The face of the target that a binder must cover here is mostly helical, and its chemistry is mixed. Aliphatic side chains that would gain from being buried sit among lysines, arginines, aspartates and glutamates that lose water when covered and need a partner in return. Small residues leave parts of the surface shallow. A binder therefore has to supply nonpolar contact and well-placed charge side by side, often from neighboring positions on one helix.

The target is a DUF3077 domain-containing protein from Gammaproteobacteria, and the binder is a 93-residue minibinder. All the structures and outcomes below come from computation; none has been measured.

Target sequence: MTDSQSSSQFVPLVKRSQCTSMNVLYFDSTAPAKNLLDCATKRIYLAGDLSTIVNEVDNLPTKAIKKMVLASELLRSDSLALIETVQNRYRSK

Starting binder sequence: DDDDEDEDEDEEDLLEFIRRFARKFRAILATKIFDHDDDEEIEALKEALEEAAEEAEGGGPEAGVEILYKLLRAWIELDQALIEKAEKLRGLV

The two are predicted to dock like this:
Amino acid sequence: MTDSQSSSQFVPLVKRSQCTSMNVLYFDSTAPAKNLLDCATKRIYLAGDLSTIVNEVDNLPTKAIKKMVLASELLRSDSLALIETVQNRYRSK
Amino acid sequence: DDDDEDEDEDEEDLLEFIRRFARKFRAILATKIFDHDDDEEIEALKEALEEAAEEAEGGGPEAGVEILYKLLRAWIELDQALIEKAEKLRGLV
Repeated sequence: MTDSQSSSQFVPLVKRSQCTSMNVLYFDSTAPAKNLLDCATKRIYLAGDLSTIVNEVDNLPTKAIKKMVLASELLRSDSLALIETVQNRYRSK
Repeated sequence: DDDDEDEDEDEEDLLEFIRRFARKFRAILATKIFDHDDDEEIEALKEALEEAAEEAEGGGPEAGVEILYKLLRAWIELDQALIEKAEKLRGLV
């Protein structure tokens, strides 16, 4: 009863992550900050791994490089939304 | 008879691709996530981004790969800054 959910609890991911004209991917903006930050940092580490592979592997085709960069950007964009949610929760008091 | 001779535009797409991601990189640096961070590191990232954008406009086709690797180095620095921000937030909540 005291923990009833608001209608804005689920926040859509950025339009690029949707890959379609309507929002279908959401995150729970009321999740514990630890969980939001864990999700964000794991995605950022994965994006960094992709960037490292592009930098270290010789003779990658340009199309492969573009796809790996696009994948890392999606991960990073989702991570920003999560981090910003935690920051706003803490700083907007 | 739909051989891929008309698909050579993939080479020209690299510079356009770089410009789009430089713009997105700039938008990330302008977020409030970095409002209280060390300005010297953020300004260095902004300068690398502006240099990459100018090189993309003035360079020939071979410049695109070098510009991409400069952006990859800046992306690694950005990922480290995002991780540091997430860890600071974790300590506060």

The starting binder has no dependable predicted placement on the target. It serves as the first baseline, and each variant is compared with the best design up to that point.

## Variant 1: Y69→K

The substitution Y69→K, on the binder's helix 4, is expected to help a great deal. With Y69 the model gives no reliable interface, so there are no old contacts to compare. K69 now packs against the target's N55. Lysine is a long, charged side chain that suits a polar neighbor better than a bulky aromatic ring may, but one contact can't account for so large a change. K69 is carried forward in the new baseline.

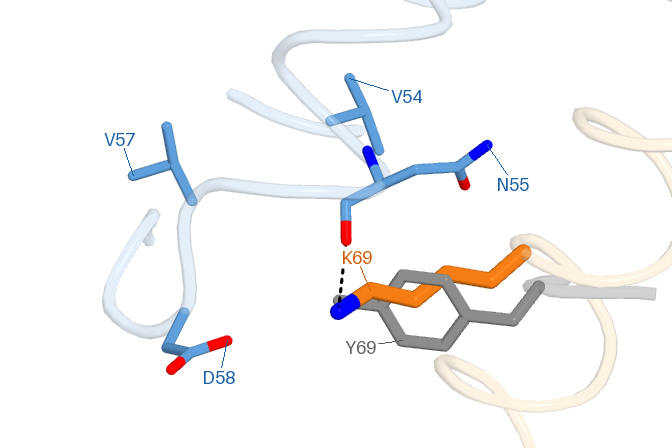
Close-up of Y69→K, with the old side chain in gray, the new one in orange and the target's V54, N55, V57 and D58 in blue. In every panel, a dashed line is a polar contact in that particular model; the description keeps to bonds found in a majority of the models.

## Variant 2: R90→A

Further along helix 4, the substitution R90→A is expected to hurt. In the baseline, the binder's R90 packs against the target's L37 and forms a salt bridge with the target's D38. A90 keeps only slight contact with the target's K34 and L37. Alanine has no charge to offer D38, so the lost pairing is probably part of the cost. The baseline keeps R90.

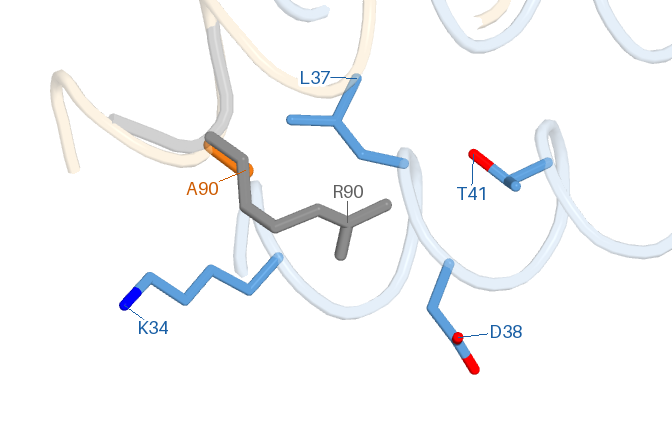
Close-up of R90→A, with the target's K34, L37, D38 and T41.

## Variant 3: R20→A

R20→A, on the binder's helix 2, is expected to make little difference. R20 sits near the target's R16, a pairing of like charges, and A20 has no lasting contact with the target. Nearby, the binder's D13 gains a salt bridge with the target's K66, while E12 loses a backbone hydrogen bond to that same lysine. Removing a repulsive neighbor might have been worth something, but the prediction shows no clear gain. R20 stays.

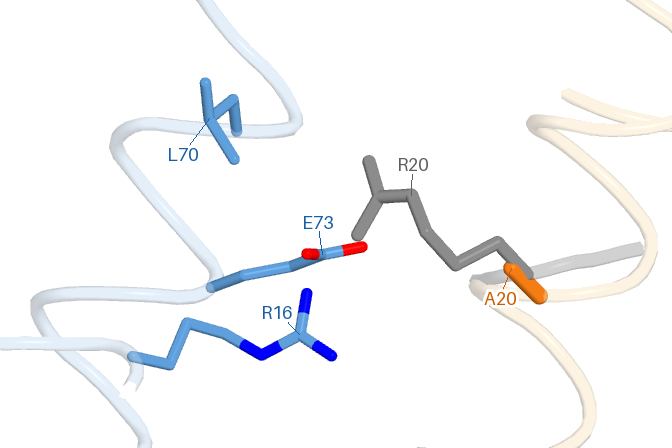
Close-up of R20→A, with the target's R16, L70 and E73.

## Variant 4: D35→T

The loop substitution D35→T is expected to leave binding about where it was. D35 forms a salt bridge with the target's R91; T35, which is uncharged, has no steady contact there. The backbone hydrogen bond from the binder's K32 to R91 disappears too. Losing both with so little predicted effect suggests that these contacts to R91 contribute modestly in this baseline, which is kept unchanged.

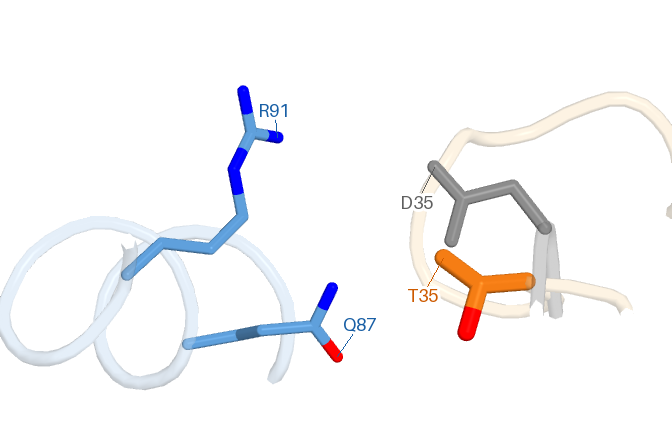
Close-up of D35→T, with the target's Q87 and R91.

## Variant 5: E11→D

Near the start of the binder, in a loop, E11→D is expected to be neutral. Neither E11 nor D11 settles against any target residue. The substitution keeps the negative charge and shortens the side chain by one carbon, so a small effect is what the chemistry would suggest. E11 remains in the baseline.

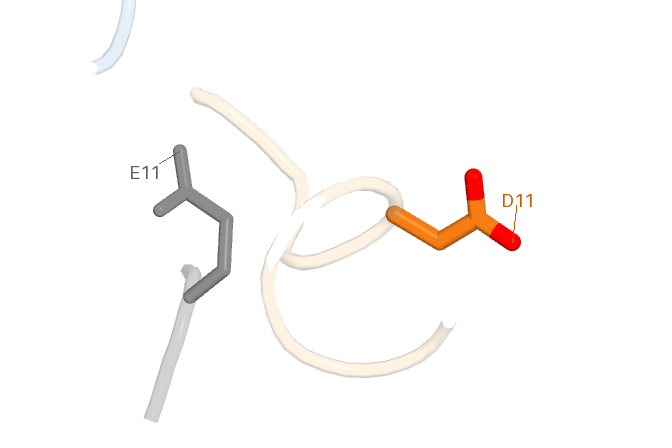
Close-up of E11→D, with the old binder laid onto the new pose and no target residue close enough to be drawn.

## Variant 6: R90→Y

Back at position 90 on helix 4, the substitution R90→Y is expected to hurt. Y90 still packs against the target's L37, adds K34, and forms a hydrogen bond to the backbone of the target's D38. What it lacks is the salt bridge that R90 makes with D38. The binder's D35 also loses its salt bridge with the target's R91. Extra surface and a neutral hydrogen bond seem not to replace the arginine, which the baseline retains.

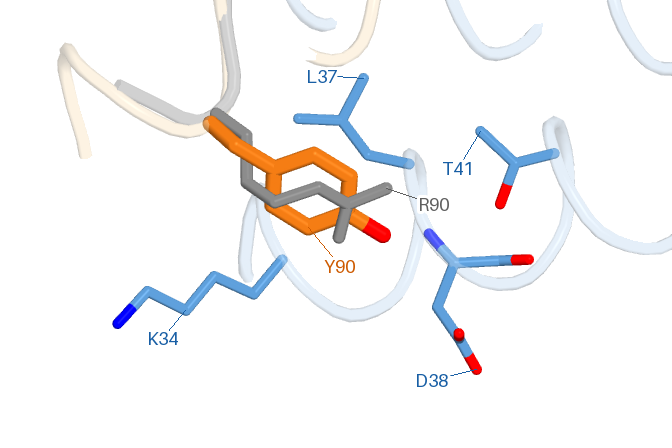
Close-up of R90→Y, with the target's K34, L37, D38 and T41.

## Variant 7: F21→R

The substitution F21→R, on helix 2, is expected to help. F21 packs against the target's V69 alone. R21 keeps that contact, extends it to the target's L70 and E73, and forms a salt bridge with E73. Arginine can lie along nonpolar side chains while its charge meets an acid, which probably suits this mixed patch better than phenylalanine. Elsewhere, the binder's E9 gains a backbone hydrogen bond to the target's K66, and R20 is no longer close to R16. The baseline now carries R21 along with K69.

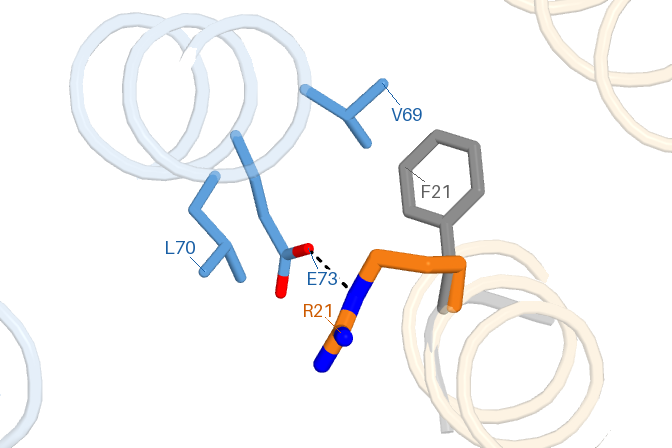
Close-up of F21→R, with the target's V69, L70 and E73.

## Variant 8: D79→H

D79→H, on helix 4, is expected to hurt. D79 packs against the target's I44 and forms a salt bridge with the target's R76. H79 touches more of the surface, reaching I44, A47, G48 and R76, and hydrogen-bonds to R76. Yet histidine, usually neutral, is a poorer match for an arginine than an aspartate is, and that is a likely reason for the decline. The binder's L68 also stops packing on the target's V69. D79 stays in the baseline.

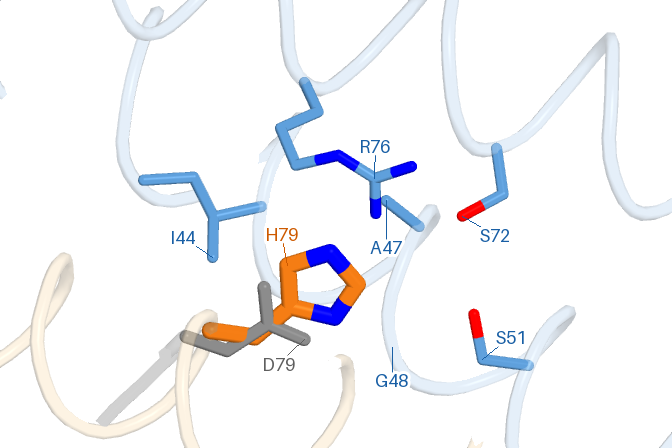
Close-up of D79→H, with the target's I44, A47, G48, S51, S72 and R76.

## Variant 9: K24→T

On helix 2, K24→T is expected to change little. K24 packs against the target's E73 but lies close to R16, which carries the same charge. T24 packs against both residues and hydrogen-bonds to E73. The substitution trades an unfavorable charge pairing and a longer side chain for a compact polar one, and the two effects may roughly cancel. The baseline keeps K24.

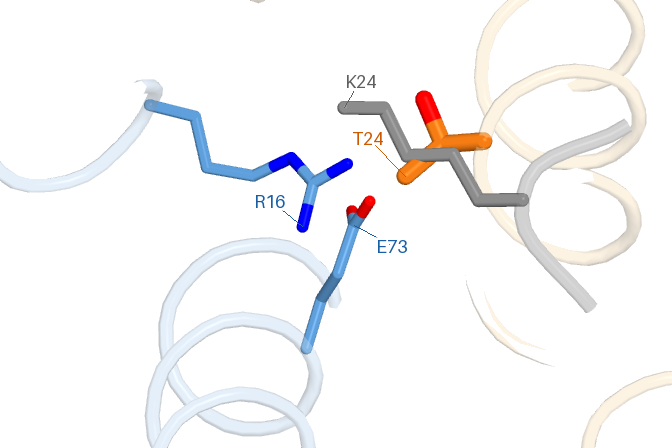
Close-up of K24→T, with the target's R16 and E73.

## Variant 10: I33→N

The loop substitution I33→N is expected to have little effect. I33 packs against the target's L80, I83 and E84, whereas N33 makes only light contact with E84, Q87 and R91. Such a loss of nonpolar contact would ordinarily be costly. Here, other binder residues gain packing: L14 on the target's T62, F25 on R76 and L29 on L80, although L68 loses V69. These gains may offset the loss. I33 remains.

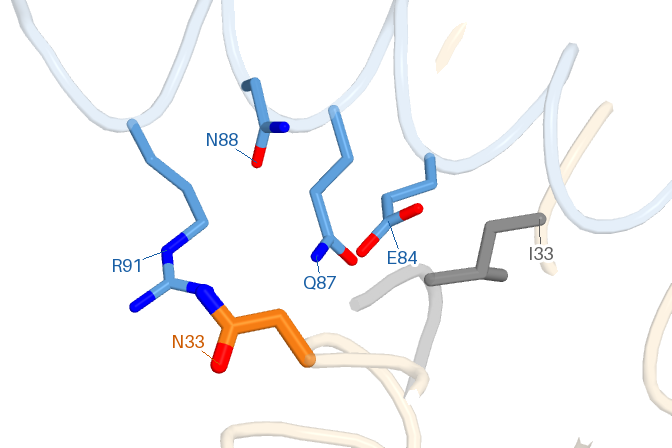
Close-up of I33→N, with the old binder laid onto the new pose and the target's E84, Q87, N88 and R91.

## Variant 11: I83→V

I83→V, on helix 4, is expected to be close to neutral. I83 packs against the target's T41, I44 and Y45; V83 keeps I44 and Y45 but loses T41. Valine is one carbon smaller and just as nonpolar, so most of the character of this contact survives. I83 stays in the baseline.

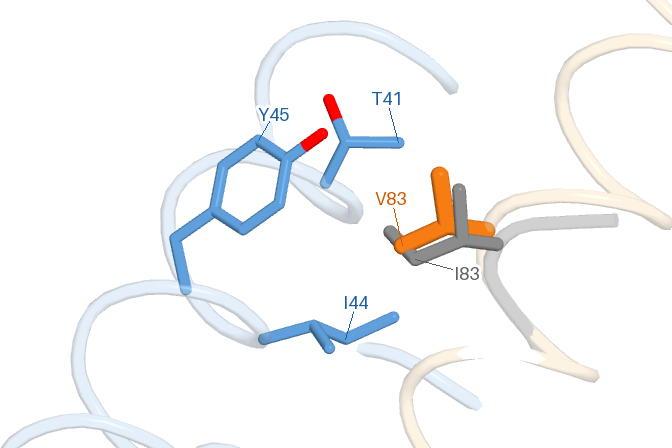
Close-up of I83→V, with the target's T41, I44 and Y45.

## Variant 12: R90→D

At position 90 again, R90→D is expected to hurt badly. The arginine's packing on the target's L37 and its salt bridge with D38 are both gone. D90 instead packs against the target's A33 and Y90, with a hydrogen bond to Y90. An aspartate can't form the favorable charge pair with D38 and would tend to repel it, which probably contributes to the large loss. The baseline still has R90.

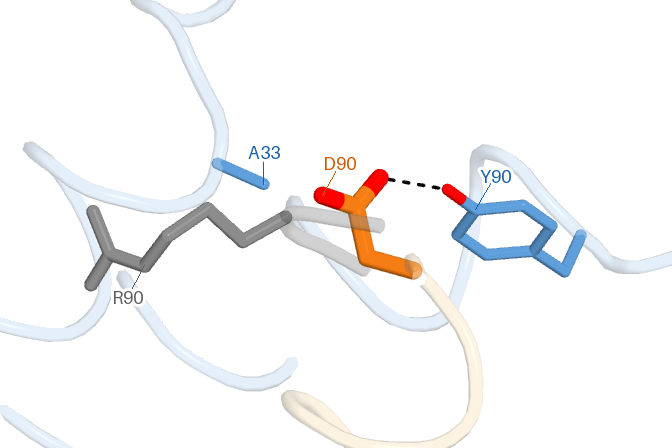
Close-up of R90→D, with the old binder laid onto the new pose and the target's A33 and Y90.

## Variant 13: L72→A

The helix 4 substitution L72→A is expected to help. L72 packs against the target's S51, V54, N55 and V69, while A72 keeps only S51 and V54. The compensation appears at K69 of the binder, whose side chain now hydrogen-bonds to the backbone of the target's V54 and V57. A smaller residue at 72 may let K69 make better use of this region. Other changes are mixed: E9 loses its backbone hydrogen bond to K66, R21 loses L70, and L68 moves from V69 to I65. The baseline becomes K69, R21 and A72.

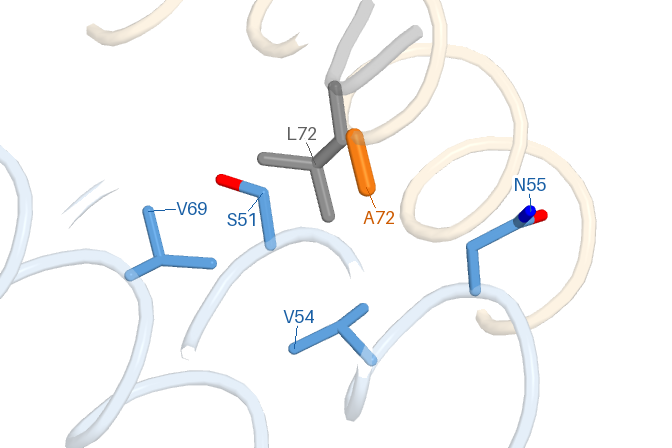
Close-up of L72→A, with the target's S51, V54, N55 and V69.

## Variant 14: V93→A

At the binder's last residue, in a loop, V93→A is expected to matter little. V93 only grazes the target's Y90, and A93 makes a backbone hydrogen bond to it. Since the old side chain contributes so little contact, trimming it probably costs little. V93 is retained.

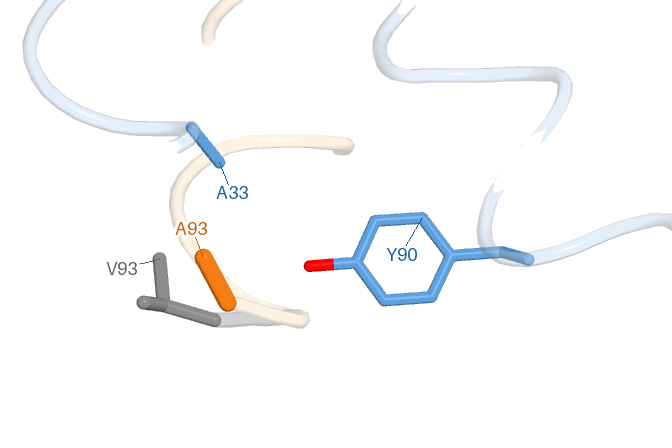
Close-up of V93→A, with the target's A33 and Y90.

## Variant 15: R21→K

R21→K, on helix 2, is expected to hurt. K21 matches R21 contact for contact: both pack on the target's V69 and E73, form a salt bridge with E73 and lie near the like-charged R16. The contacts at this position therefore don't explain the drop. Changes elsewhere point both ways, with the binder's L68, W75 and D79 gaining contacts while K24 and A86 lose theirs to E73 and I83. The baseline keeps R21.

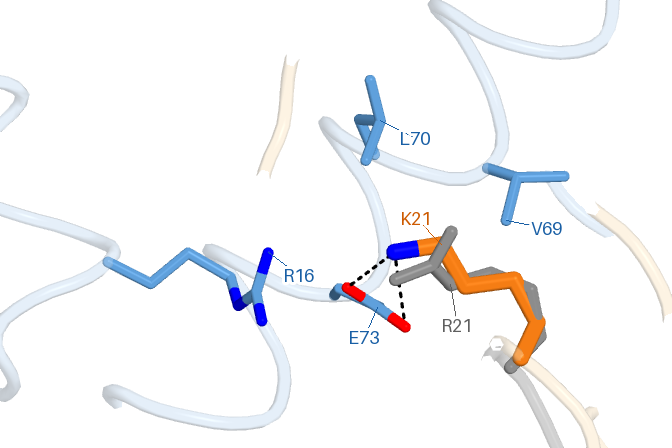
Close-up of R21→K, with the target's R16, V69, L70 and E73.

## Variant 16: I28→D

I28→D, on helix 2, is expected to help. Both I28 and D28 pack against the target's L80, so the residue's own contacts leave the gain unexplained. Around it, the binder's R21 regains packing on the target's L70, K24 hydrogen-bonds to S77 and is no longer close to R16, and V65 packs on I65. In exchange, L68 loses I65 and A86 loses I83. These shifts may carry the benefit, but that remains uncertain. D28 joins K69, R21 and A72 in the baseline.

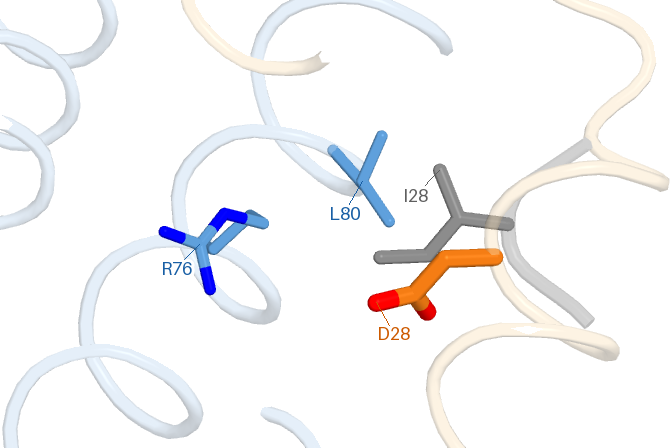
Close-up of I28→D, with the target's R76 and L80.

## Variant 17: K32→V

The loop substitution K32→V is expected to hurt badly. K32 makes a backbone hydrogen bond to the target's R91; V32 loses it and packs on L80 instead. The neighboring I33 gives up its packing on the target's L80, I83 and E84. That disruption may contribute, but I33→N loses the same packing at little predicted cost in an earlier baseline, so it is not a full explanation. K32 stays.

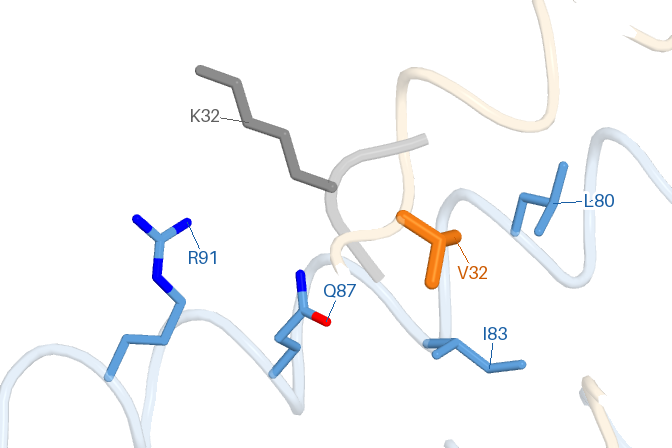
Close-up of K32→V, with the target's L80, I83, Q87 and R91.

## Variant 18: R90→K

On helix 4, R90→K is expected to hurt badly. K90 nevertheless keeps both the packing on the target's L37 and the salt bridge with D38, and the binder's D6 even gains a salt bridge with R16. The listed contacts don't explain the result. It does show that a positive charge at this position is not enough in the model. The baseline keeps R90.

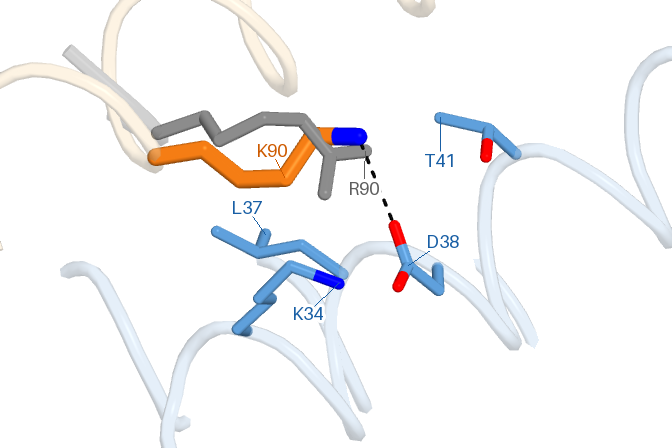
Close-up of R90→K, with the target's K34, L37, D38 and T41.

## The best design

The best design overall is the I28→D variant, which differs from the start by F21→R/I28→D/Y69→K/L72→A. It is predicted to be far better than the starting binder, with a confident modelled interface.

Final binder sequence: DDDDEDEDEDEEDLLEFIRRRARKFRADLATKIFDHDDDEEIEALKEALEEAAEEAEGGGPEAGVEILKKLARAWIELDQALIEKAEKLRGLV

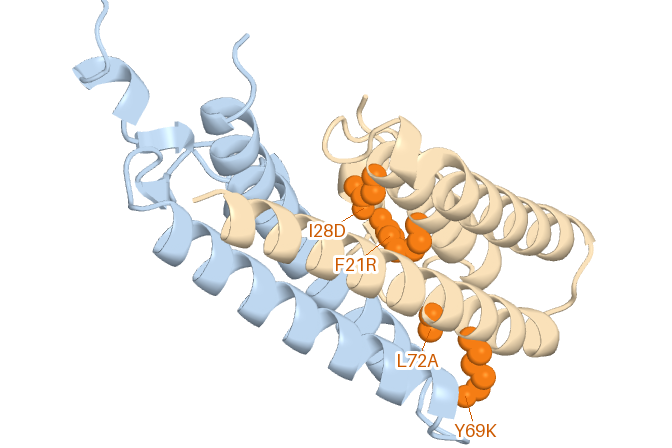
The whole final complex, with the target in pale blue, the binder in pale orange and the side chains that differ from the start as orange spheres.

## What this target wants from a binder

The predictions favor a binder whose helices 2 and 4 mix nonpolar packing with charges matched to the target. The clearest case is position 90, where arginine packs on the target's L37 and pairs with D38. Alanine, tyrosine, aspartate and lysine are all predicted to be worse, so neither bulk nor positive charge alone is a safe substitute.

Position 21 also favors arginine, which spans V69, L70 and E73 on the target; phenylalanine and lysine both fare worse. At 79, the acid facing the target's R76 is preferred to histidine. Position 69 favors lysine over tyrosine, and in the final model its side chain reaches N55, D58 and the backbone of V54 and V57. Next to it, a small alanine at 72 is preferred to leucine. Aspartate at 28 is also favored over isoleucine, for reasons the contacts leave open.

In the loop, K32 is best left alone: valine there is predicted to be costly, though lysine's visible contact comes from its backbone. Positions 11, 20, 24, 33, 35, 83 and 93 tolerate the single substitutions tried, which doesn't mean they would tolerate others or several at once. F17, W75, I76, L82 and L89 supply much of the remaining packing, but no substitution tests them.

What to avoid, on these predictions, is giving up a matched charge for mere extra contact, placing an acid against the target's D38, or assuming that lysine and arginine are interchangeable.